Nanobody variants against muconolactone delta-isomerase

The nanobody studied here covers a mixed surface on muconolactone delta-isomerase from Actinomycetes. Helices bearing acidic and basic side chains lie beside a less polar, proline-containing loop and the start of a strand. All structures and binding outcomes below are computational estimates, and none has been measured.

Target sequence: MREFLVQITTTVPEGTAQEEVDRRRADEAVRARELAATGNLARLWRPVGESRSIGVWRAADEAELREKVLGTLPLSPWMSFDVTALDPHPNDPGPAKG

Starting nanobody: EVQLVESGGGVVQPGRSLRLSCAASGFSLSYGASSWVRQAPGKGLEWIGDILLWGRTYYNPSLKSLVTISRDDSTNTLYLQMNSLRAEDTAIYYCAKRFFTEKGNITLWGKGTLVTVSS

In silico complex, binder last:
């Protein structure tokens, strides 16, 4: 699978009932756990003081990432995605010790 | 070619039920978010609900007791069941599919189907 840097901005539409927001967020946590188990979600962070997310995601290609991974998130109707495909860097320290 | 085509609209009496269909071609409805949205005369768009992976649904709370969204993956068709229709439910009903492309998010809309609730 190829890795992608993904920034996600979530904008909850004005007037959305808090019950719906809470339900989607609870379902999102479940879906994120599923995607981590399949290897599609590797890492996820929130910039300090911000609600958007930055993460490392995996899929066969960007079309699959957008349609079958990111688009399956319960909050996806409220999200925008900034996707950068990544190649290995020769100076990447990698996961621990060789 | 990708398209969405709604059907099943028409004139119905108050208190009755109606099922709308939305046939998708050129792509699968099984992934991503699909939606029903309506527009009453002279009004803005009103979100009815979404259906996502595994048939998970989310509804506008003001409509939740009156509508049900479902999907038939074998026919690639989205449905909107509406019950206890009232005059204020008169609107053009659209199905929509969100695509998350490299050039930005795109929403594909159907042409709409008119539902008139009249006694």
């Amino acid at each position: 699978m190829r890795e992608f840097l993904v920034q996600i901005t979530t904008t909850v539409p004005e007037g959305t009932a808090q019950e719906e927001v809470d339900r989607r967020r609870a379902d999102e946590a479940v879906r994120a756990r599923e995607l981590a188990a399949t290897g599609n979600l590797a890492r996820l962070w929130r910039p300090v003081g911000e609600s958007r997310s930055i993460g490392v995601w995996r899929a066969a290609d960007e079309a699959e990432l957008r349609e079958k991974v990111l688009g399956t998130l319960p909050l996806s109707p409220w999200m925008s995605f900034d996707v950068t495909a990544l190649d290995p860097h020769p100076n990447d320290p990698g996961p621990a010790k060789g | 070619e990708v398209q969405l085509v709604e059907s099943g609209g028409g004139v119905v009496q108050p208190g009755r039920s109606l099922r709308l269909s939305c046939a998708a071609s050129g792509f699968s409805l099984s992934y991503g978010a699909s939606s029903w949205v309506r527009q009453a005369p002279g009004k803005g768009l009103e979100w009815i609900g979404d259906i996502l992976l595994w048939g998970r649904t989310y509804y506008n709370p003001s409509l939740k007791s009156l509508v049900t969204i479902s999907r038939d993956d074998s026919t690639n068709t989205l449905y909107l069941q509406m019950n206890s229709l009232r005059a204020e439910d008169t609107a053009i009903y659209y199905c929509a599919k969100r695509f998350f492309t490299e050039k930005g998010n795109i929403t594909l809309w159907g042409k709409g189907t008119l539902v008139t609730v009249s006694s």

Residues are numbered sequentially along each chain, not by an antibody scheme. In the starting model, the binder's second complementarity-determining region (CDR2) meets target R23, R24, D27, T72 and P74. CDR3 reaches target residues from E62 to F81, while CDR1 rests against target E67, K68 and P77. Every mutation is in the binder, and each variant is made from and compared with the current lead, initially the starting nanobody.

1. The pair L53→I and F100→S gives a much poorer predicted binder. In the lead, binder L53 lies against target T72, and binder F100 against target R66, G71, S76 and F81. The variant has no reliable modelled pose. Serine removes a large nonpolar surface, a plausible cost, but the two mutations cannot be separated here.

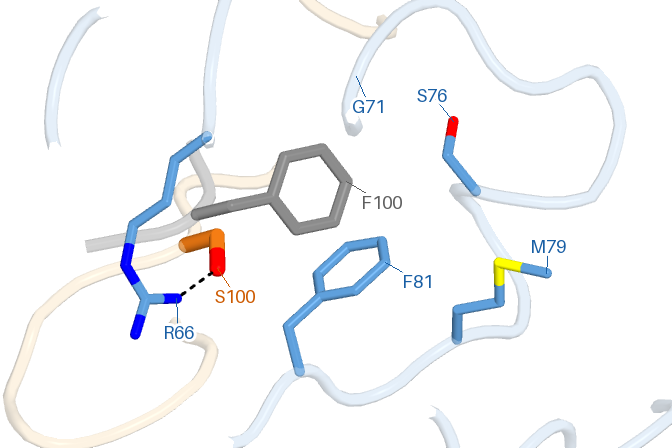
F100→S is shown with the old side chain in gray, the new one in orange, and target R66, G71, S76, M79 and F81 in blue. Dashes in these pictures mark polar contacts in a single prediction; only those that persist from model to model count as bonds in the text.

2. With L53→V and T101→I, the variant comes out far behind in the prediction. The lead's L53 touches target T72, and its T101 makes a backbone hydrogen bond to target R66. Valine is shorter than leucine and may not reach as well, although the new complex is too uncertain to show which mutation matters.

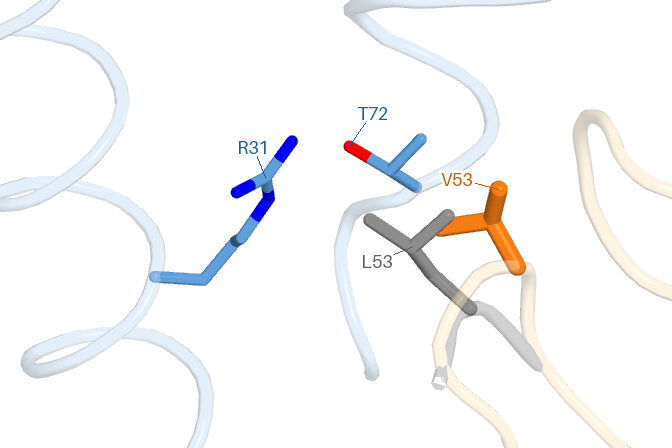
L53→V is shown beside target R31 and T72.

3. Combining L52→Y with F99→T is expected to hurt. Binder L52 contacts target P74, whereas tyrosine also reaches P77 and forms hydrogen bonds to target R24 and the P74 backbone. Binder position 99 only grazes target E67 before and after. The added contacts do not explain the setback.

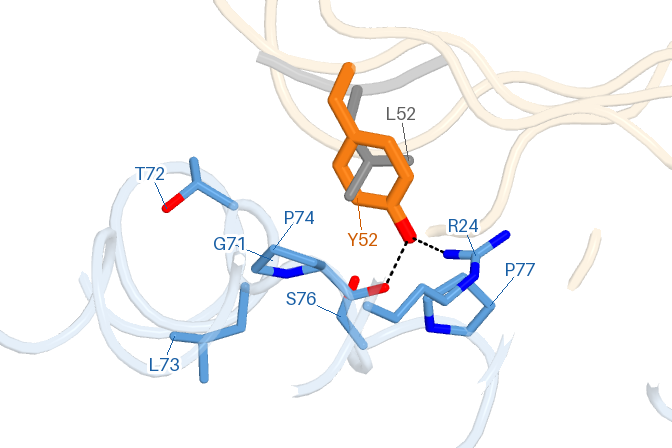
L52→Y is shown with target R24, L73, P74 and P77.

4. On its own, K97→S makes a far poorer predicted binder. The lead's K97, in CDR3, forms a salt bridge with target E67, and the variant cannot be placed with confidence. Serine has neither the charge nor the reach of lysine, so it may forfeit both that pairing and any support the long side chain gives the loop.

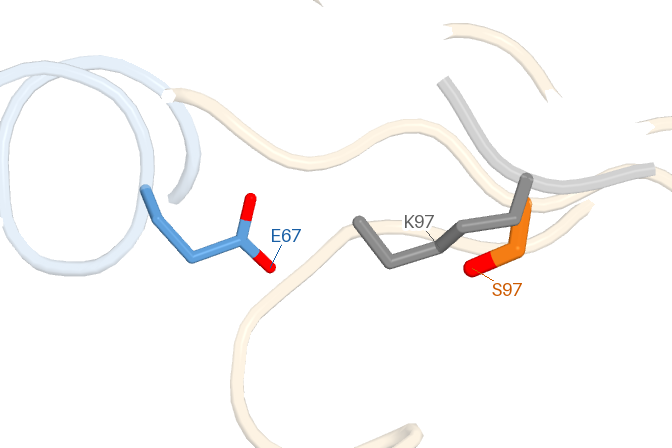
K97→S is shown near target E67, with the variant laid onto the lead's pose.

5. Together, F100→E and T101→W are expected to hurt greatly. No dependable pose remains to compare with the lead's phenylalanine packing and its backbone hydrogen bond from position 101 to target R66. Glutamate would bring a charge beside the nonpolar ring of target F81, a likely penalty, though the bulky tryptophan may contribute.

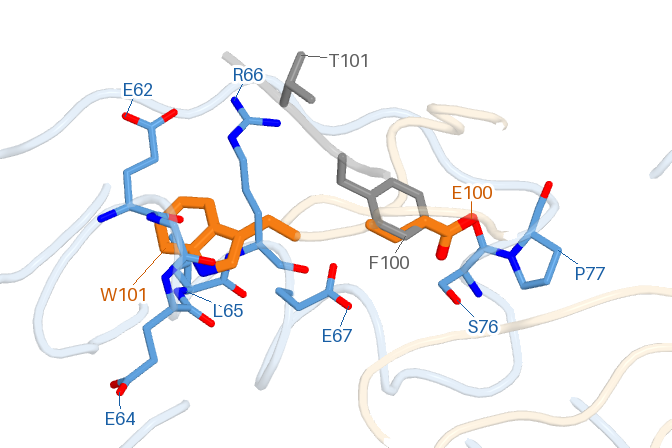
F100→E and T101→W are overlaid on the lead's pose near target E62, R66, E67, S76 and P77.

6. The variant carrying Y58→I and N105→D falls far behind in the prediction. Binder Y58 nestles among target R23, R24, D27 and P74 and hydrogen-bonds to D27, while binder N105 bonds to the backbone of target M79. Isoleucine lacks the ring and hydroxyl, and aspartate lacks the amide's hydrogen-bond donor. With the new pose uncertain, either loss could be responsible.

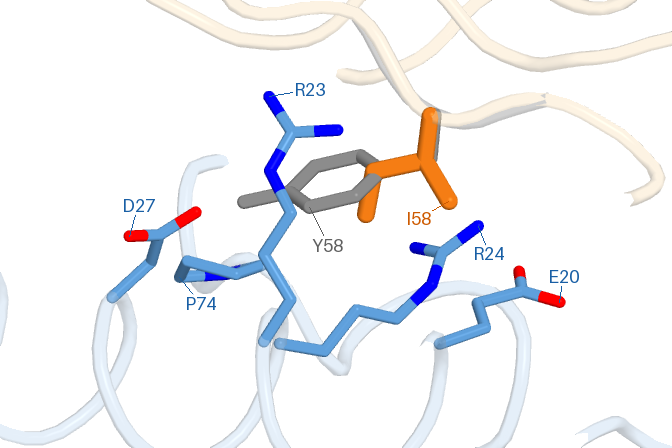
Y58→I is overlaid on the lead's pose among target E20, R23, R24, D27 and P74.

7. Y58→H alone is expected to hurt severely. Histidine is aromatic and can form hydrogen bonds, yet the model finds no convincing placement for this variant. Its smaller ring probably fills less of the space that tyrosine occupies among target R23, R24, D27 and P74.

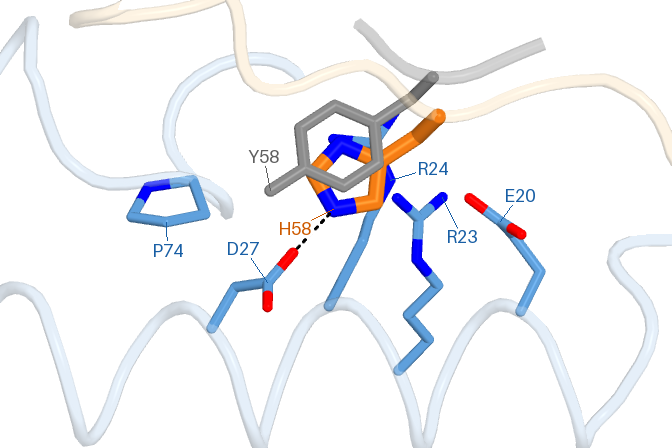
Y58→H is shown with target E20, R23, R24, D27 and P74.

8. Pairing F100→I with E102→S yields a much poorer predicted binder. In the lead, binder F100 lies against target F81 and its neighbours, and binder E102 sits close to target E62. Isoleucine stays nonpolar but branches near the backbone, while serine removes a charge. Without a trustworthy pose, this variant alone cannot apportion the loss.

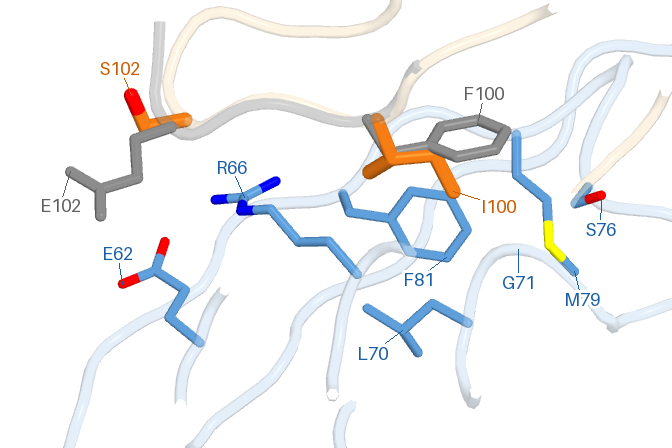
F100→I and E102→S are shown with target E62, R66, G71, S76 and F81.

9. Y58→E comes out far behind in the prediction. The tyrosine's packing and hydrogen bond give way to a poorly defined complex. Although target R23 and R24 might attract glutamate, it offers them no flat ring to lie against and would bring a negative charge near target D27.

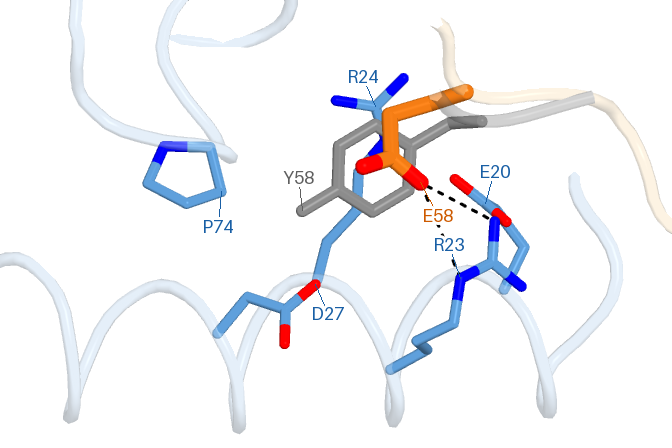
Y58→E is shown among target E20, R23, R24, D27 and P74.

10. By itself, E102→S is expected to help. Binder E102 presses against target E62, placing like charges together, whereas serine only brushes target E62 and R66. Relief of repulsion is the likely benefit. The result also points to F100→I as the harmful part of variant 8. This variant becomes the current lead, and S102 is carried forward.

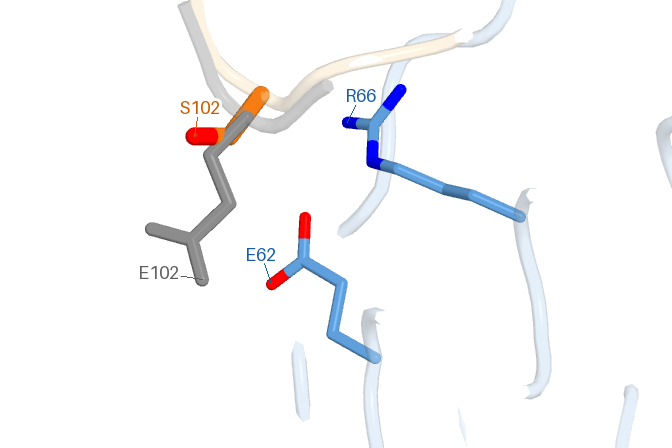
E102→S is shown beside target E62 and R66.

11. W54→K with R98→Q produces a better predicted binder. Binder W54 lightly touches target R31 and E34, and lysine retains a glancing contact with E34. Binder R98 rests on target P77, while glutamine only skims S76 and P77. These sparse contacts do not explain the gain, and neither mutation can take the credit alone. Both enter the current lead.

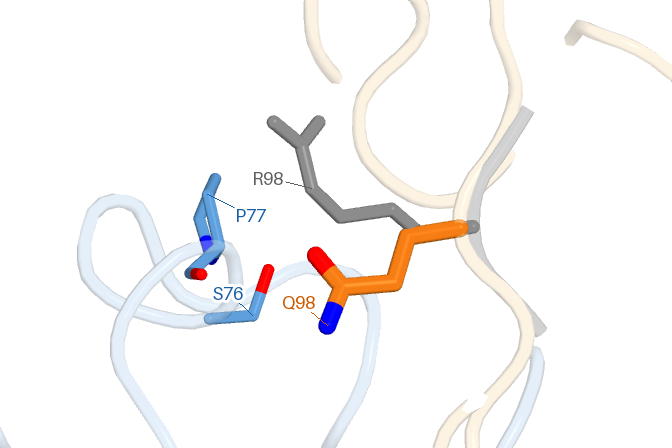
R98→Q is shown beside target S76 and P77.

12. Adding L52→F and Q98→M puts the variant ahead in the prediction. Phenylalanine extends the contact at binder position 52 from target P74 to L73, P74 and P77, and methionine settles against P77. Fuller nonpolar coverage of this loop may outweigh the losses elsewhere: binder Y31 leaves target E67, binder A33 leaves target P77, and binder K64 loses its salt bridge to target E19. Both mutations are kept in the new lead, their separate effects unknown.

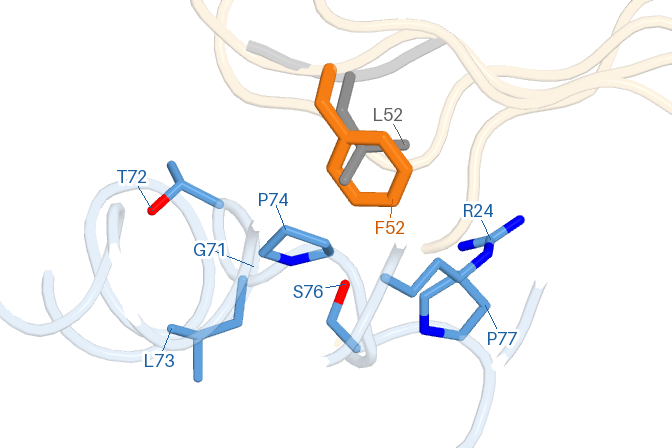
L52→F is shown with target R24, L73, P74 and P77.

13. The combination of R56→K and Y58→H is a poorer predicted binder. Lysine keeps the arginine's contact with target D27 and adds a salt bridge to it. Histidine preserves the hydrogen bond to target D27 and the packing against R24 and P74, but no longer packs against R23 or D27. That reduced coverage may explain the decline, which is milder than in variant 7, where the surrounding sequence differs.

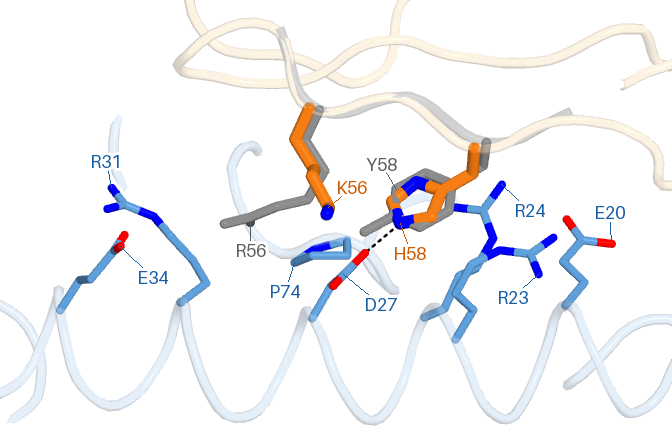
Y58→H and R56→K are shown with target R23, R24, D27, R31 and P74.

14. Y58→Q together with F99→D is expected to hurt substantially. The variant's position on the target is unresolved. Glutamine probably cannot reproduce the tyrosine's broad packing, and aspartate puts an acid where binder F99 grazes target E67. Either could contribute.

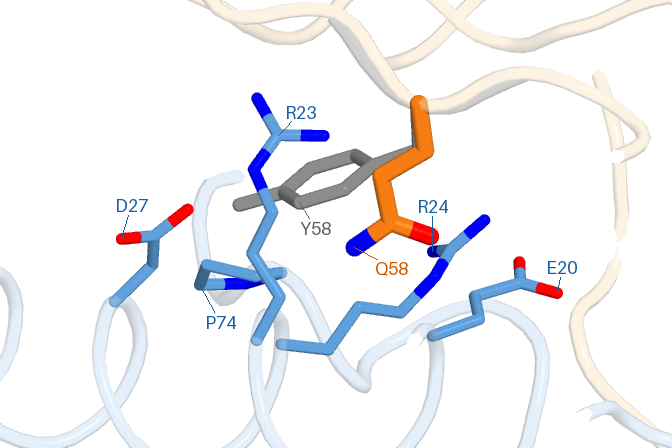
Y58→Q is overlaid on the lead's pose with target E20, R23, R24, D27 and P74.

15. F100→V comes out about level in the prediction. In the current lead, F100 makes backbone hydrogen bonds to target R66 and E67 and contacts G71, S76 and F81, whereas valine rests against R66 and F81. Binder K97 loses its salt bridge, but binder Y31 regains target E67, and binder M98 and N105 pick up contacts with target S76. These shifts may compensate for the smaller side chain. Why isoleucine fares so differently in the starting background is unclear. The lead keeps F100.

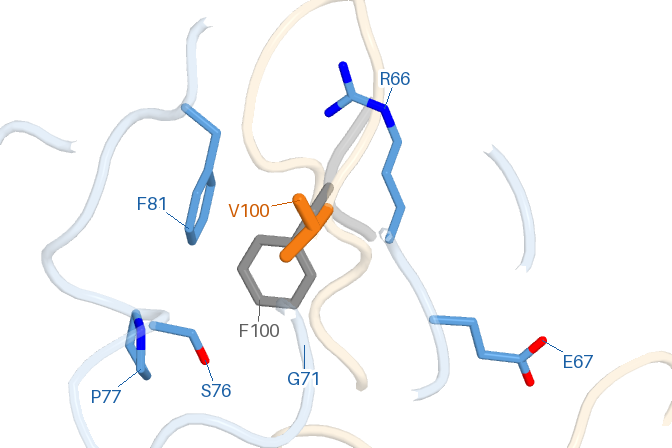
F100→V is shown with target R66, E67, G71, S76, P77 and F81.

16. T101→Y leaves predicted binding essentially unchanged. The backbone hydrogen bond to target R66 persists, and binder Y31 gains contact with target E67. A main-chain interaction need not depend on the side chain, which may explain the tolerance and hints that the partner mutations matter more in variants 2 and 5. The lead retains T101.

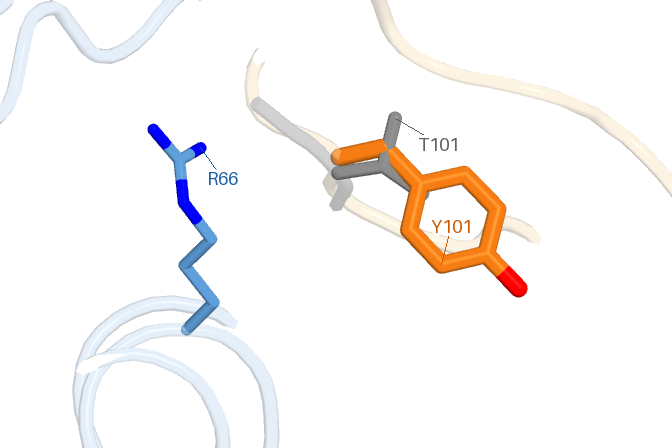
T101→Y is shown beside target R66.

17. With K54→L and N105→M, the nanobody is a far poorer predicted binder. The lead's K54 now lies near the like charge of target R31, while leucine makes no lasting target contact. Methionine trades the asparagine's hydrogen bond to the target M79 backbone for contact with P77, and binder Y31 loses target T72. The missing hydrogen bond is a plausible cause, although no variant isolates it.

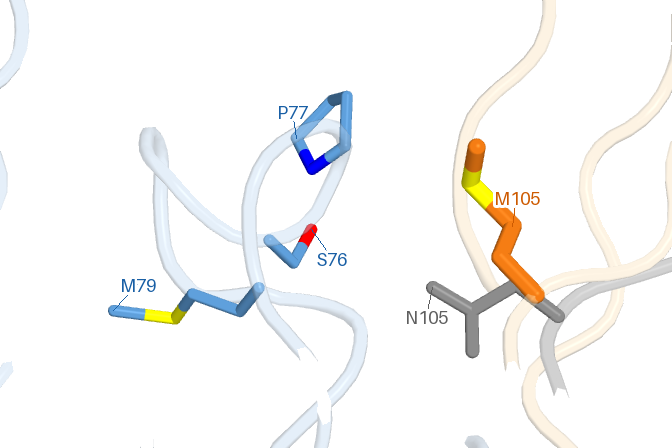
N105→M is shown with target S76, P77 and M79.

18. Y58→D is expected to hurt badly. No reliable complex emerges to replace the tyrosine's contacts with target R23, R24, D27 and P74. As with glutamate, the likely problems are lost ring packing and an acid placed near target D27.

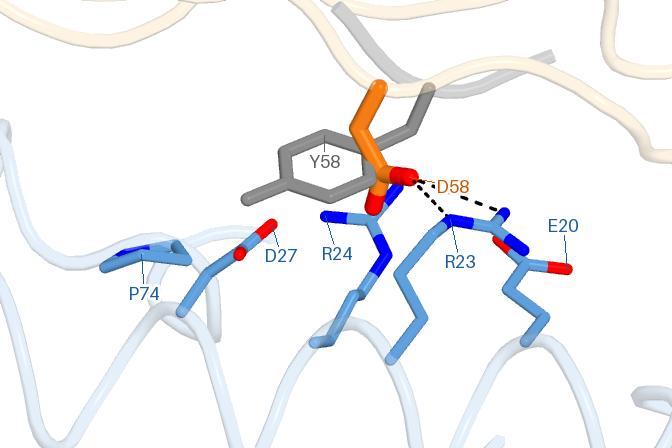
Y58→D is shown among target E20, R23, R24, D27 and P74.

19. The pair L53→N and Y58→W lands far behind in the prediction. The pose is again uncertain. Asparagine puts a polar group where leucine meets target T72, and tryptophan is larger than tyrosine and lacks its hydroxyl for target D27. Both are plausible liabilities that this variant cannot separate.

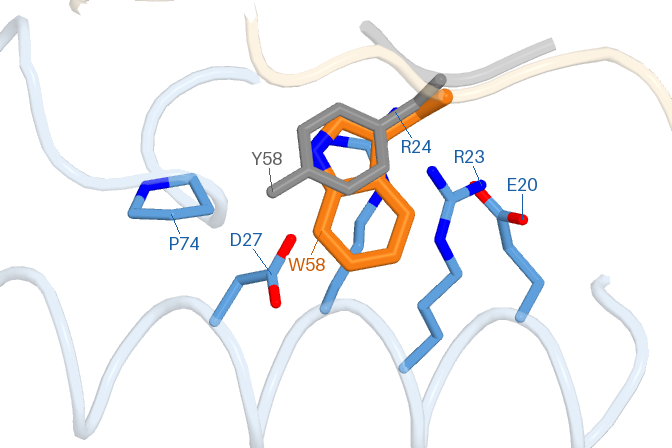
Y58→W is shown with target E20, R23, R24, D27 and P74.

The best design overall is variant 12, which differs from the start by L52→F, W54→K, R98→M and E102→S. It is a far better predicted binder than the starting nanobody, and its interface is modelled with confidence.

Final sequence: EVQLVESGGGVVQPGRSLRLSCAASGFSLSYGASSWVRQAPGKGLEWIGDIFLKGRTYYNPSLKSLVTISRDDSTNTLYLQMNSLRAEDTAIYYCAKMFFTSKGNITLWGKGTLVTVSS

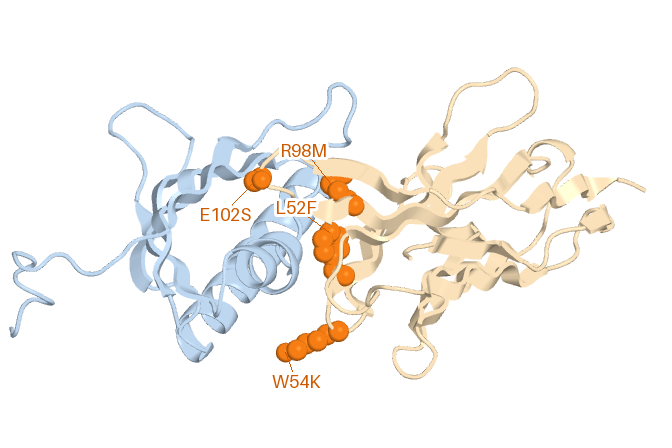
The final complex is shown with the target in pale blue, the binder in pale orange, and the side chains that differ from the start as orange spheres.

The predictions favor tyrosine at binder position 58, where it lies against target R23, R24 and P74 and hydrogen-bonds to D27. Every variant that replaces it falls behind. They also favor lysine over serine at binder position 97, opposite target E67, and a small neutral residue at 102, beside target E62. Binder position 100 suits phenylalanine against target F81, with valine tolerated in the final background, while 101 works through its backbone and accepts threonine or tyrosine.

On the less direct evidence of paired mutations, the predictions favor nonpolar binder F52 and M98 over the target's proline-containing loop, binder L53 against target T72, and binder N105 at the backbone of target M79. They argue against acids facing target D27 or E62 and, less certainly, against polar residues or isoleucine at binder position 100. Extra contacts alone do not assure better predicted binding, so each side chain should be chosen to match the shape and charge of the patch it covers.